User: The target is a PepSY domain-containing protein from unclassified Nitrososphaerota, possibly just one domain of it, and the binder is a nanobody.

Target: MTNSMIIDASRAKEIAARFLEQYHSILSIKEPILENGIWKVEIQVSSLGGHVKTVSINAKTGTIFEYF

Starting design: QVQLQESGGGLVQAGGSLRLSCAASGSISSDAVLGWYRQAPGKQRELVAVIINTKPKYADSVKGRFTISRDNAKNTVYLQMDSLRPEDTAVYYCNAFDTAGDPTTYWGQGTQVTVSS

A model of the two together, with the target as the first chain:
């Protein structure tokens, strides 16, 4: 096993989930998309009617820099 | 270990203002997500404001009245609360989410804000 200089999709999911669980119950996590060094993690959260949140994560540092 | 300590709470008249401060002791990344949450009696804790990088995000109920800001040199996050209403009465909690290592959440012990009519 080798360490990567960037975080992988599994780690991006973990970061996004750990962040959102402070506000929401998480129903599902869509497979993250990597674009220009940014993981986009789309998460369905619990509510009547269903809600989708997106967390943007720097792939090198694991830093969250957008949430909507 | 990181500890968060809120200050600036108190009793204020409706229409008044308060400024909350949250100081972080210990090592926290300058890239951590910082925020303010509140919990009124009998209610669940709710998001008030977060600051991600330099971008604030607010609950709809406080937009235009509250301003979150961050001073990285002092490891401090602020919540300026203007035009306070009785429904803003709650315990306000500082929160930090740091991903420099394993993703870690830190909470303060809370500061009471009471807005009288």
């Amino acid at each position: 096993m080798t360490n990567s200089m960037i975080i992988d999709a599994s780690r991006a999911k973990e970061i996004a989930a750990r962040f959102l669980e402070q506000y929401h119950s998480i129903l599902s996590i869509k497979e993250p998309i990597l674009e220009n060094g940014i993981w986009k993690v789309e998460i369905q959260v619990s509510s009547l009617g269903g809600h989708v949140k997106t967390v943007s994560i720097n792939a090198k540092t694991g830093t969250i820099f957008e949430y909507f | 270990q990181v500890q968060l300590q809120e200050s600036g709470g108190g009793l204020v008249q409706a229409g008044g203002s308060l400024r909350l401060s949250c100081a972080a002791s210990g090592s926290i990344s300058s890239d951590a997500v910082l925020g303010w949450y509140r919990q009124a009696p009998g209610k669940q804790r709710e998001l008030v404001a977060v600051i991600i990088n330099t971008k604030p995000k607010y609950a709809d109920s406080v937009k235009g009245r509250f301003t979150i800001s961050r001073d990285n040199a002092k490891n401090t996050v602020y919540l300026q609360m203007d035009s306070l209403r009785p429904e803003d009465t709650a315990v306000y909690y500082c929160n930090a989410f740091d991903t420099a290592g394993d993703p870690t959440t830190y909470w303060g012990q809370g500061t009471q804000v009471t807005v009288s009519s």

How does the nanobody sit?

Model: Numbering each chain sequentially, CDR3 lies along the target's helical residues Arg11, Ile15, Arg18, Phe19 and Gln22. CDR2 meets the strand from Phe65 to Tyr67, CDR1 touches Phe19, Thr63 and Ile64, and the framework rests on Tyr23. All structures and binding outcomes here are computed by a model rather than measured.

User: What do K55R and T99S do in the binder?

Model: In CDR2, Lys55 forms a salt bridge with target Glu66. In CDR3, Thr99 touches target Ile15 and hydrogen-bonds to the Gly62 backbone. The predicted effect is positive, making this the working design, the baseline for further substitutions. Ser99 keeps those contacts, while Arg55 instead lies against target Phe65 and hydrogen-bonds to its backbone. Either substitution could be responsible.

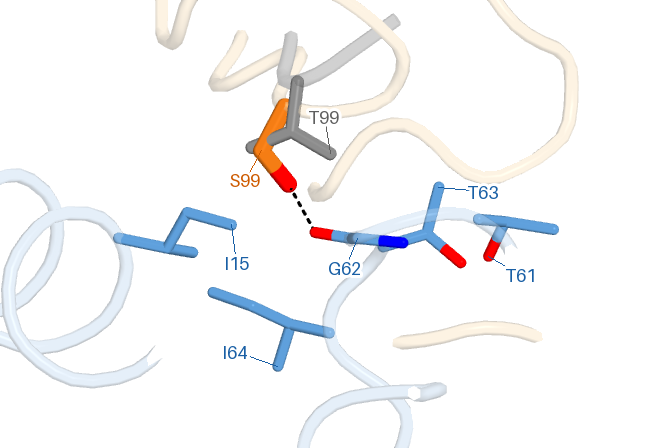
T99S beside target Ile15 and Thr61 to Ile64, with the old side chain gray, the new one orange and the target blue. Throughout, dashed lines are the polar contacts of just the one model drawn; the text follows the consensus of the predictions, so the two can differ.

User: And D31Y?

Model: Asp31, in CDR1, rests against target Thr63. The modelled interface deteriorates, so Asp31 stays. Tyrosine finds no stable contact, perhaps being too bulky to settle there.

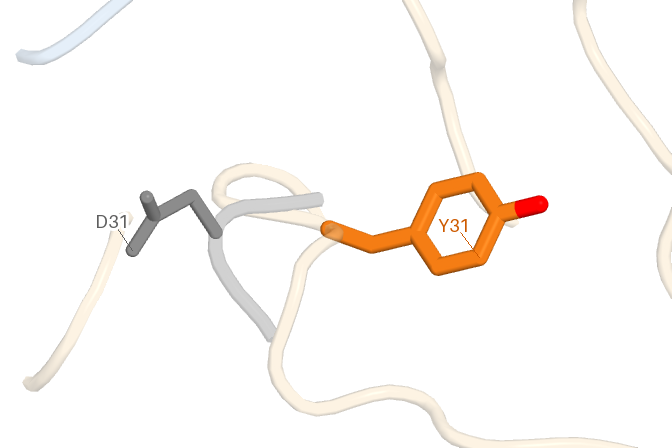
D31Y, with the old binder overlaid on the new pose and no target residue close enough to draw.

User: What about S29M with D31G?

Model: Ser29, also in CDR1, only grazes the target Thr63 that Asp31 touches. The pair is predicted to be neutral and is not kept. Met29 makes no lasting contact and Gly31 just brushes Thr63, suggesting that this edge contributes little.

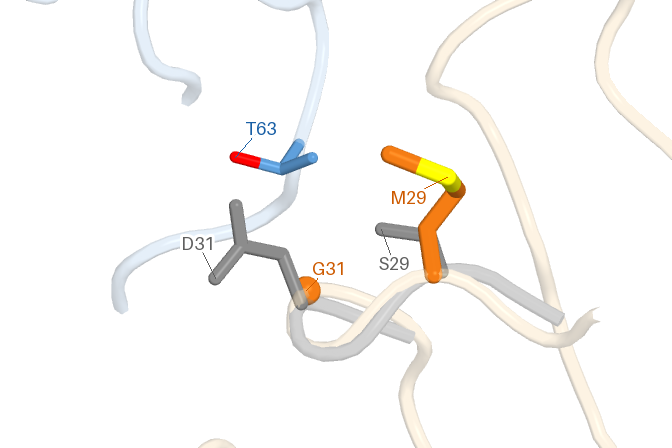
S29M and D31G near target Thr63.

User: How does S99I fare?

Model: Ser99 sits against target Ile15 and bonds to the Gly62 backbone. The variant is less likely to bind, by the model, and is dropped. No reliable pose emerges, but isoleucine is larger and has no hydroxyl, which may suit this spot poorly.

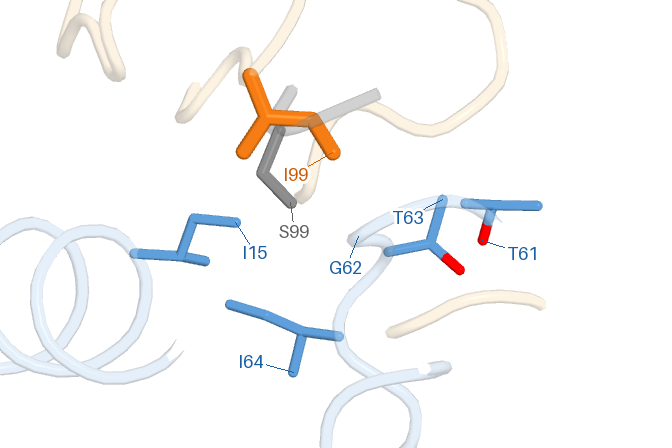
S99I with target Ile15 and Thr61 to Ile64.

User: What happens with F97T?

Model: Phe97, in CDR3, nestles among target Ile15, Arg18, Phe19 and Ile64. The predicted effect is strongly negative, so phenylalanine remains. The model cannot place the variant with confidence. A small polar residue probably leaves this largely hydrophobic patch unfilled.

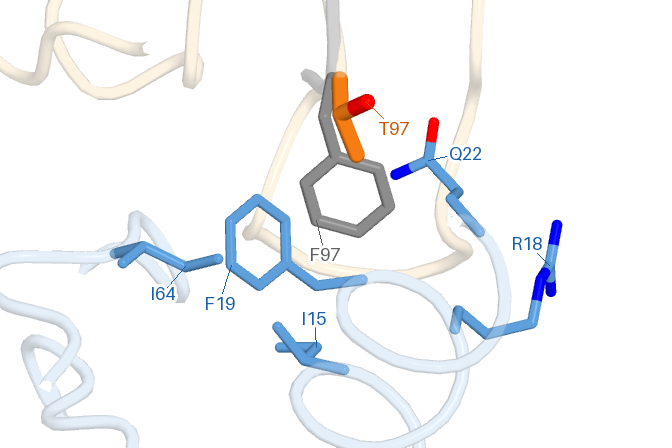
F97T overlaid on the earlier pose, with target Ile15, Arg18, Phe19, Gln22 and Ile64.

User: And S99H?

Model: This replaces the serine between target Ile15 and Gly62. It is predicted to be deleterious and is set aside, with the pose uncertain. Histidine can hydrogen-bond, so its size may be the difficulty.

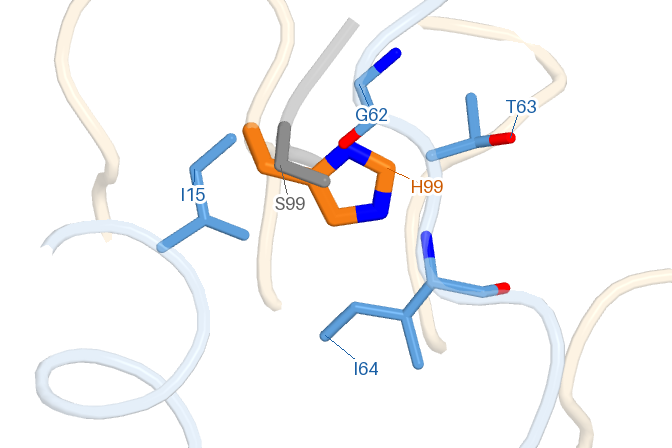
S99H beside target Ile15 and Gly62 to Ile64.

User: What about K57R with P103I?

Model: Lys57, in CDR2, lies on target Tyr67 and hydrogen-bonds to its backbone. Pro103, in CDR3, touches target Ile15 and Arg18, with a backbone hydrogen bond to the latter. The modelled interface improves, and both join the working design. Arg57 forms a salt bridge with target Glu66, while Ile103 gives up the hydrogen bond but spreads across Arg11, Glu14, Ile15 and Arg18. Charge pairing and broader packing could each help.

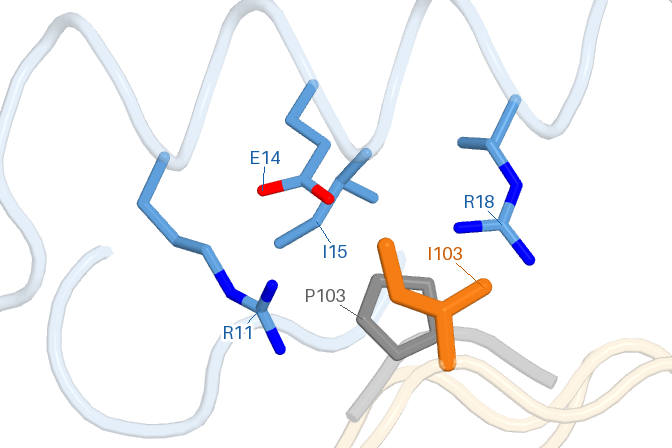
P103I against target Arg11, Glu14, Ile15 and Arg18.

User: Suppose D31I is combined with I103P.

Model: Asp31 touches target Thr63, and Ile103 covers that helical patch. This design is much less likely to bind, by the model, and is discarded. Ile31 has no steady partner. Pro103 regains the bond to target Arg18 but leaves Arg11, which pairs with binder Asp102, and binder Thr105 settles on target Gln22. Lost packing may outweigh those gains, though the substitutions' effects cannot be separated.

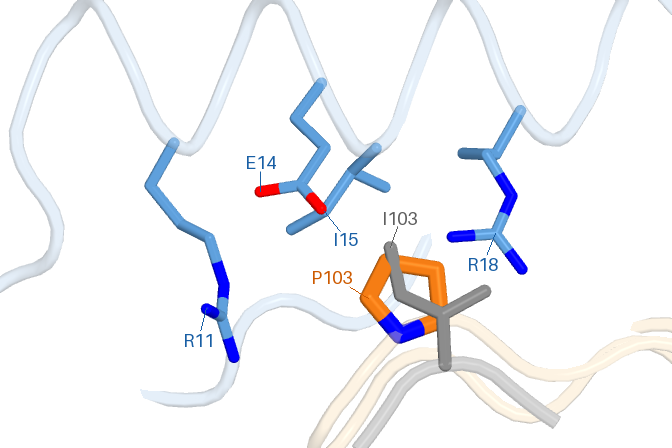
I103P with target Arg11, Glu14, Ile15 and Arg18.

User: And S99L with I103V?

Model: Both original residues touch target Ile15, with Ser99 also bonding to Gly62 and Ile103 reaching Arg11, Glu14 and Arg18. The modelled interface deteriorates sharply, so neither is kept. There is no dependable pose to interpret, but leucine may crowd its site, and valine may cover less of the helix.

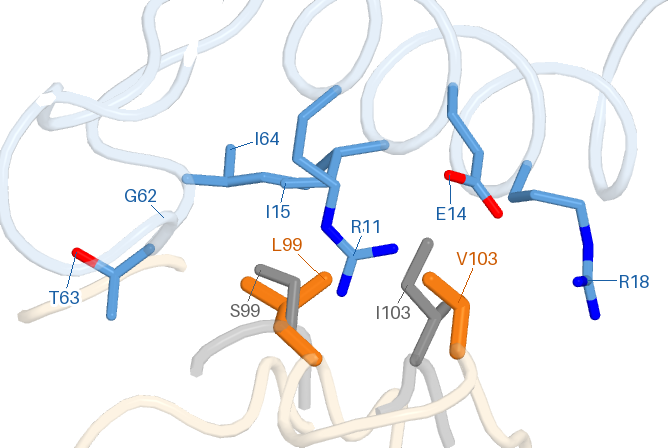
S99L and I103V with target Arg11, Glu14, Ile15, Arg18 and Gly62 to Ile64.

User: What does F97I do?

Model: It replaces the ring lying among target Ile15, Arg18, Phe19 and Ile64. The substitution is predicted to be strongly deleterious and is not adopted. Isoleucine touches Arg18 and Phe19 but misses Ile15 and Ile64. Hydrophobicity alone seems insufficient without the ring's reach.

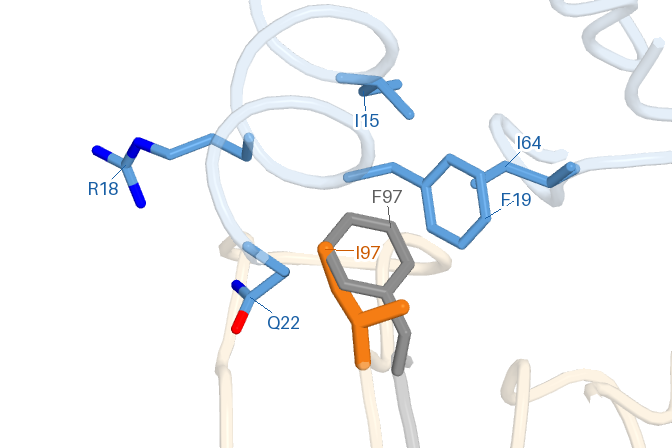
F97I among target Ile15, Arg18, Phe19, Gln22 and Ile64.

User: How about S99R with T105R?

Model: Ser99 contacts target Ile15 and Gly62, while Thr105, in CDR3, now only skims target Gln22. The predicted effect is strongly negative, and both are dropped. The pose is unresolved. Bulk at 99, or added positive charge near the target's arginines, could be the cause.

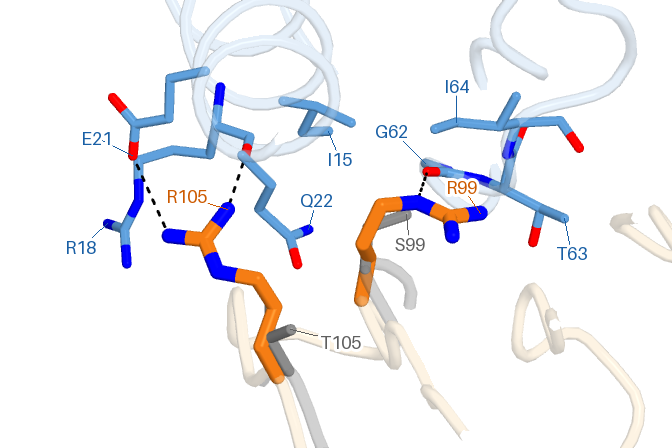
S99R and T105R with target Ile15, Arg18, Glu21, Gln22 and Gly62 to Ile64.

User: And I103L?

Model: Ile103 lies across target Arg11, Glu14, Ile15 and Arg18. Binding becomes less likely, by the model, so isoleucine stays. Leucine touches the same residues, but binder Ser99 leaves target Ile15 and gains a hydrogen bond to the Ile64 backbone. The different branching may shift the loop.

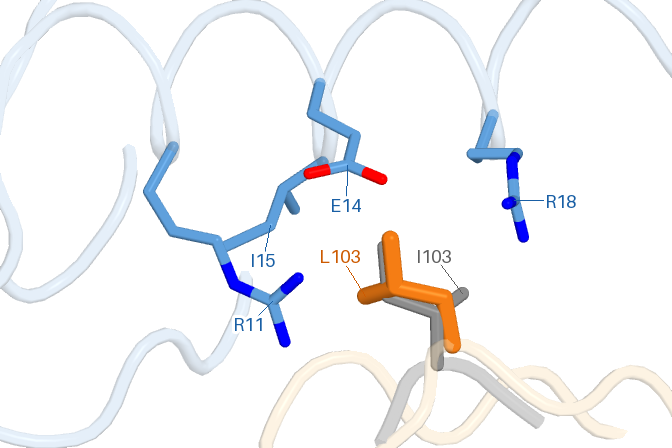
I103L against target Arg11, Glu14, Ile15 and Arg18.

User: What about A100S?

Model: Ala100, in CDR3, lightly brushes target Thr61 and Thr63. The substitution is predicted to be beneficial and enters the working design. Serine touches them just as faintly, so the contacts do not explain the gain.

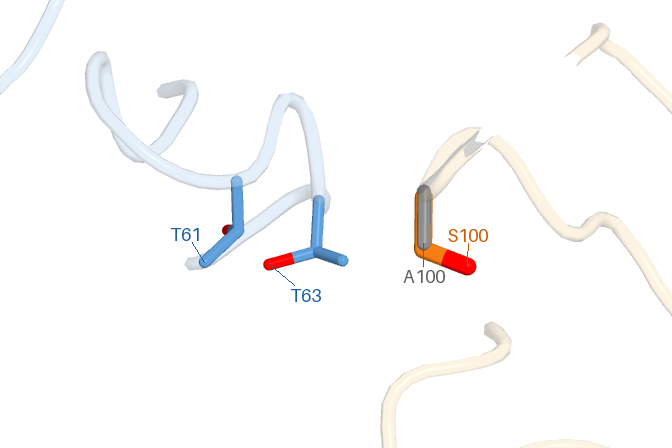
A100S near target Thr61 and Thr63.

User: How does N95L turn out?

Model: Asn95, at the base of CDR3, hydrogen-bonds to target Gln22. The modelled interface deteriorates greatly, and asparagine is retained. Leucine touches Gln22, but its side chain cannot make that bond, which probably matters. Binder Ile52 gains contact with target Tyr67, while binder Arg55 loses its bond to Phe65 and binder Trp107 leaves Gln22.

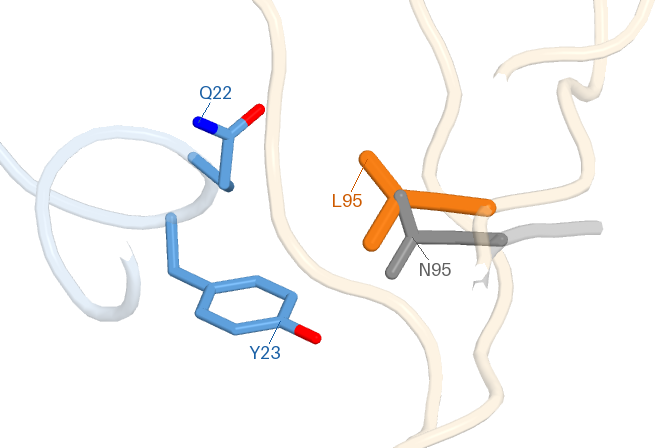
N95L beside target Gln22 and Tyr23.

User: And S99T with G101P?

Model: Ser99 meets target Ile15 and Gly62, and the backbone of Gly101, in CDR3, hydrogen-bonds to target Arg11. Together they are predicted to be strongly deleterious and are not carried forward. Those contacts survive, but binder Phe97 loses target Ile15. Since the starting design accommodates Thr99, proline's rigidity is a plausible cause, though it is not tested alone.

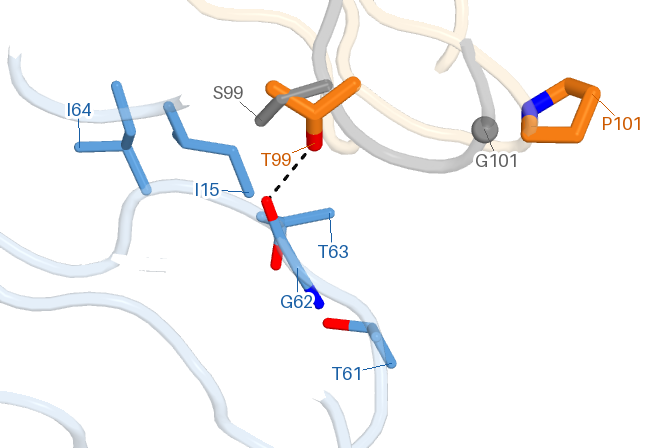
S99T, from the design that also carries G101P, with target Ile15 and Thr61 to Ile64.

User: What happens with V33W?

Model: Val33, in CDR1, sits on target Phe19 and Ile64. The variant is far less likely to bind, by the model, so valine stays. Tryptophan extends along target Phe65 to Tyr67 and bonds to the Ile64 backbone, and the binder gains hydrogen bonds to Gln22 and Tyr23. However, binder Leu47 and Ile52 lose target Tyr23 and Ile64, respectively. The large ring may disturb its neighbors' fit despite the added contacts.

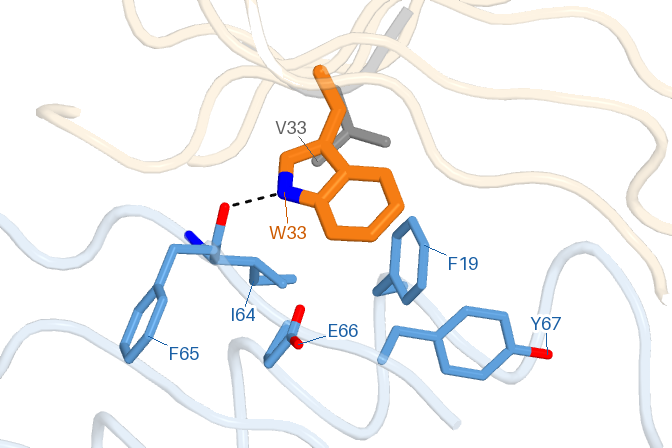
V33W with target Phe19 and Ile64 to Tyr67.

User: And T104E?

Model: Thr104, in CDR3, has no consistent contact with the target. The predicted effect is positive, and this becomes the working design. Glutamate has no steady contact either, although framework Gln44 gains a hydrogen bond to the target's Tyr23 backbone. Negative charge might complement the target's helical arginines, but no direct contact shows this.

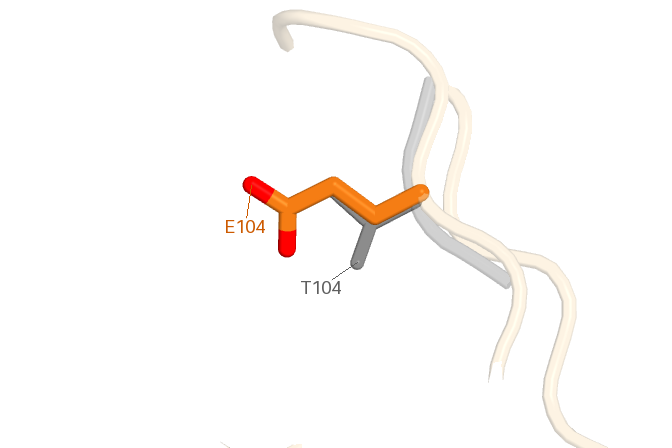
T104E, with no target residue close enough to draw.

User: Which design is best overall?

Model: The one carrying K55R, K57R, T99S, A100S, P103I and T104E. Its interface is confidently predicted, and it is far more likely to bind than the starting design, by the model.

Final design: QVQLQESGGGLVQAGGSLRLSCAASGSISSDAVLGWYRQAPGKQRELVAVIINTRPRYADSVKGRFTISRDNAKNTVYLQMDSLRPEDTAVYYCNAFDSSGDIETYWGQGTQVTVSS

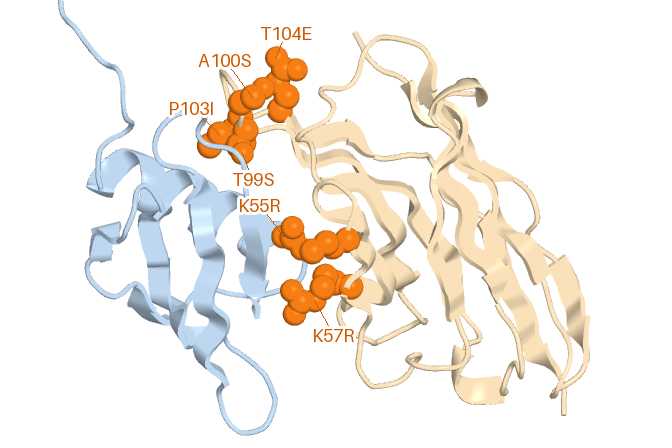
The final complex, with the target pale blue, the binder pale orange and the substituted side chains as orange spheres.

User: What does this target want from a binder?

Model: The predictions favor phenylalanine at binder position 97, spanning target Ile15, Arg18, Phe19 and Ile64, with a compact valine at 33 and isoleucine at 103 along the helix. They favor a small hydroxyl side chain at 99 for the target's Gly62 backbone, and asparagine at 95 for its Gln22. Arginines at 55 and 57 both pair with target Glu66 in the final model, though neither is tested alone. Binder Ser100 and Glu104 help for less evident reasons.

The predictions argue against bulk at 31, 33 or 99, smaller residues at 97, leucine at 95 or 103 and, less certainly, proline at 101. Extra contacts appear to be of little use when they disturb the existing fit.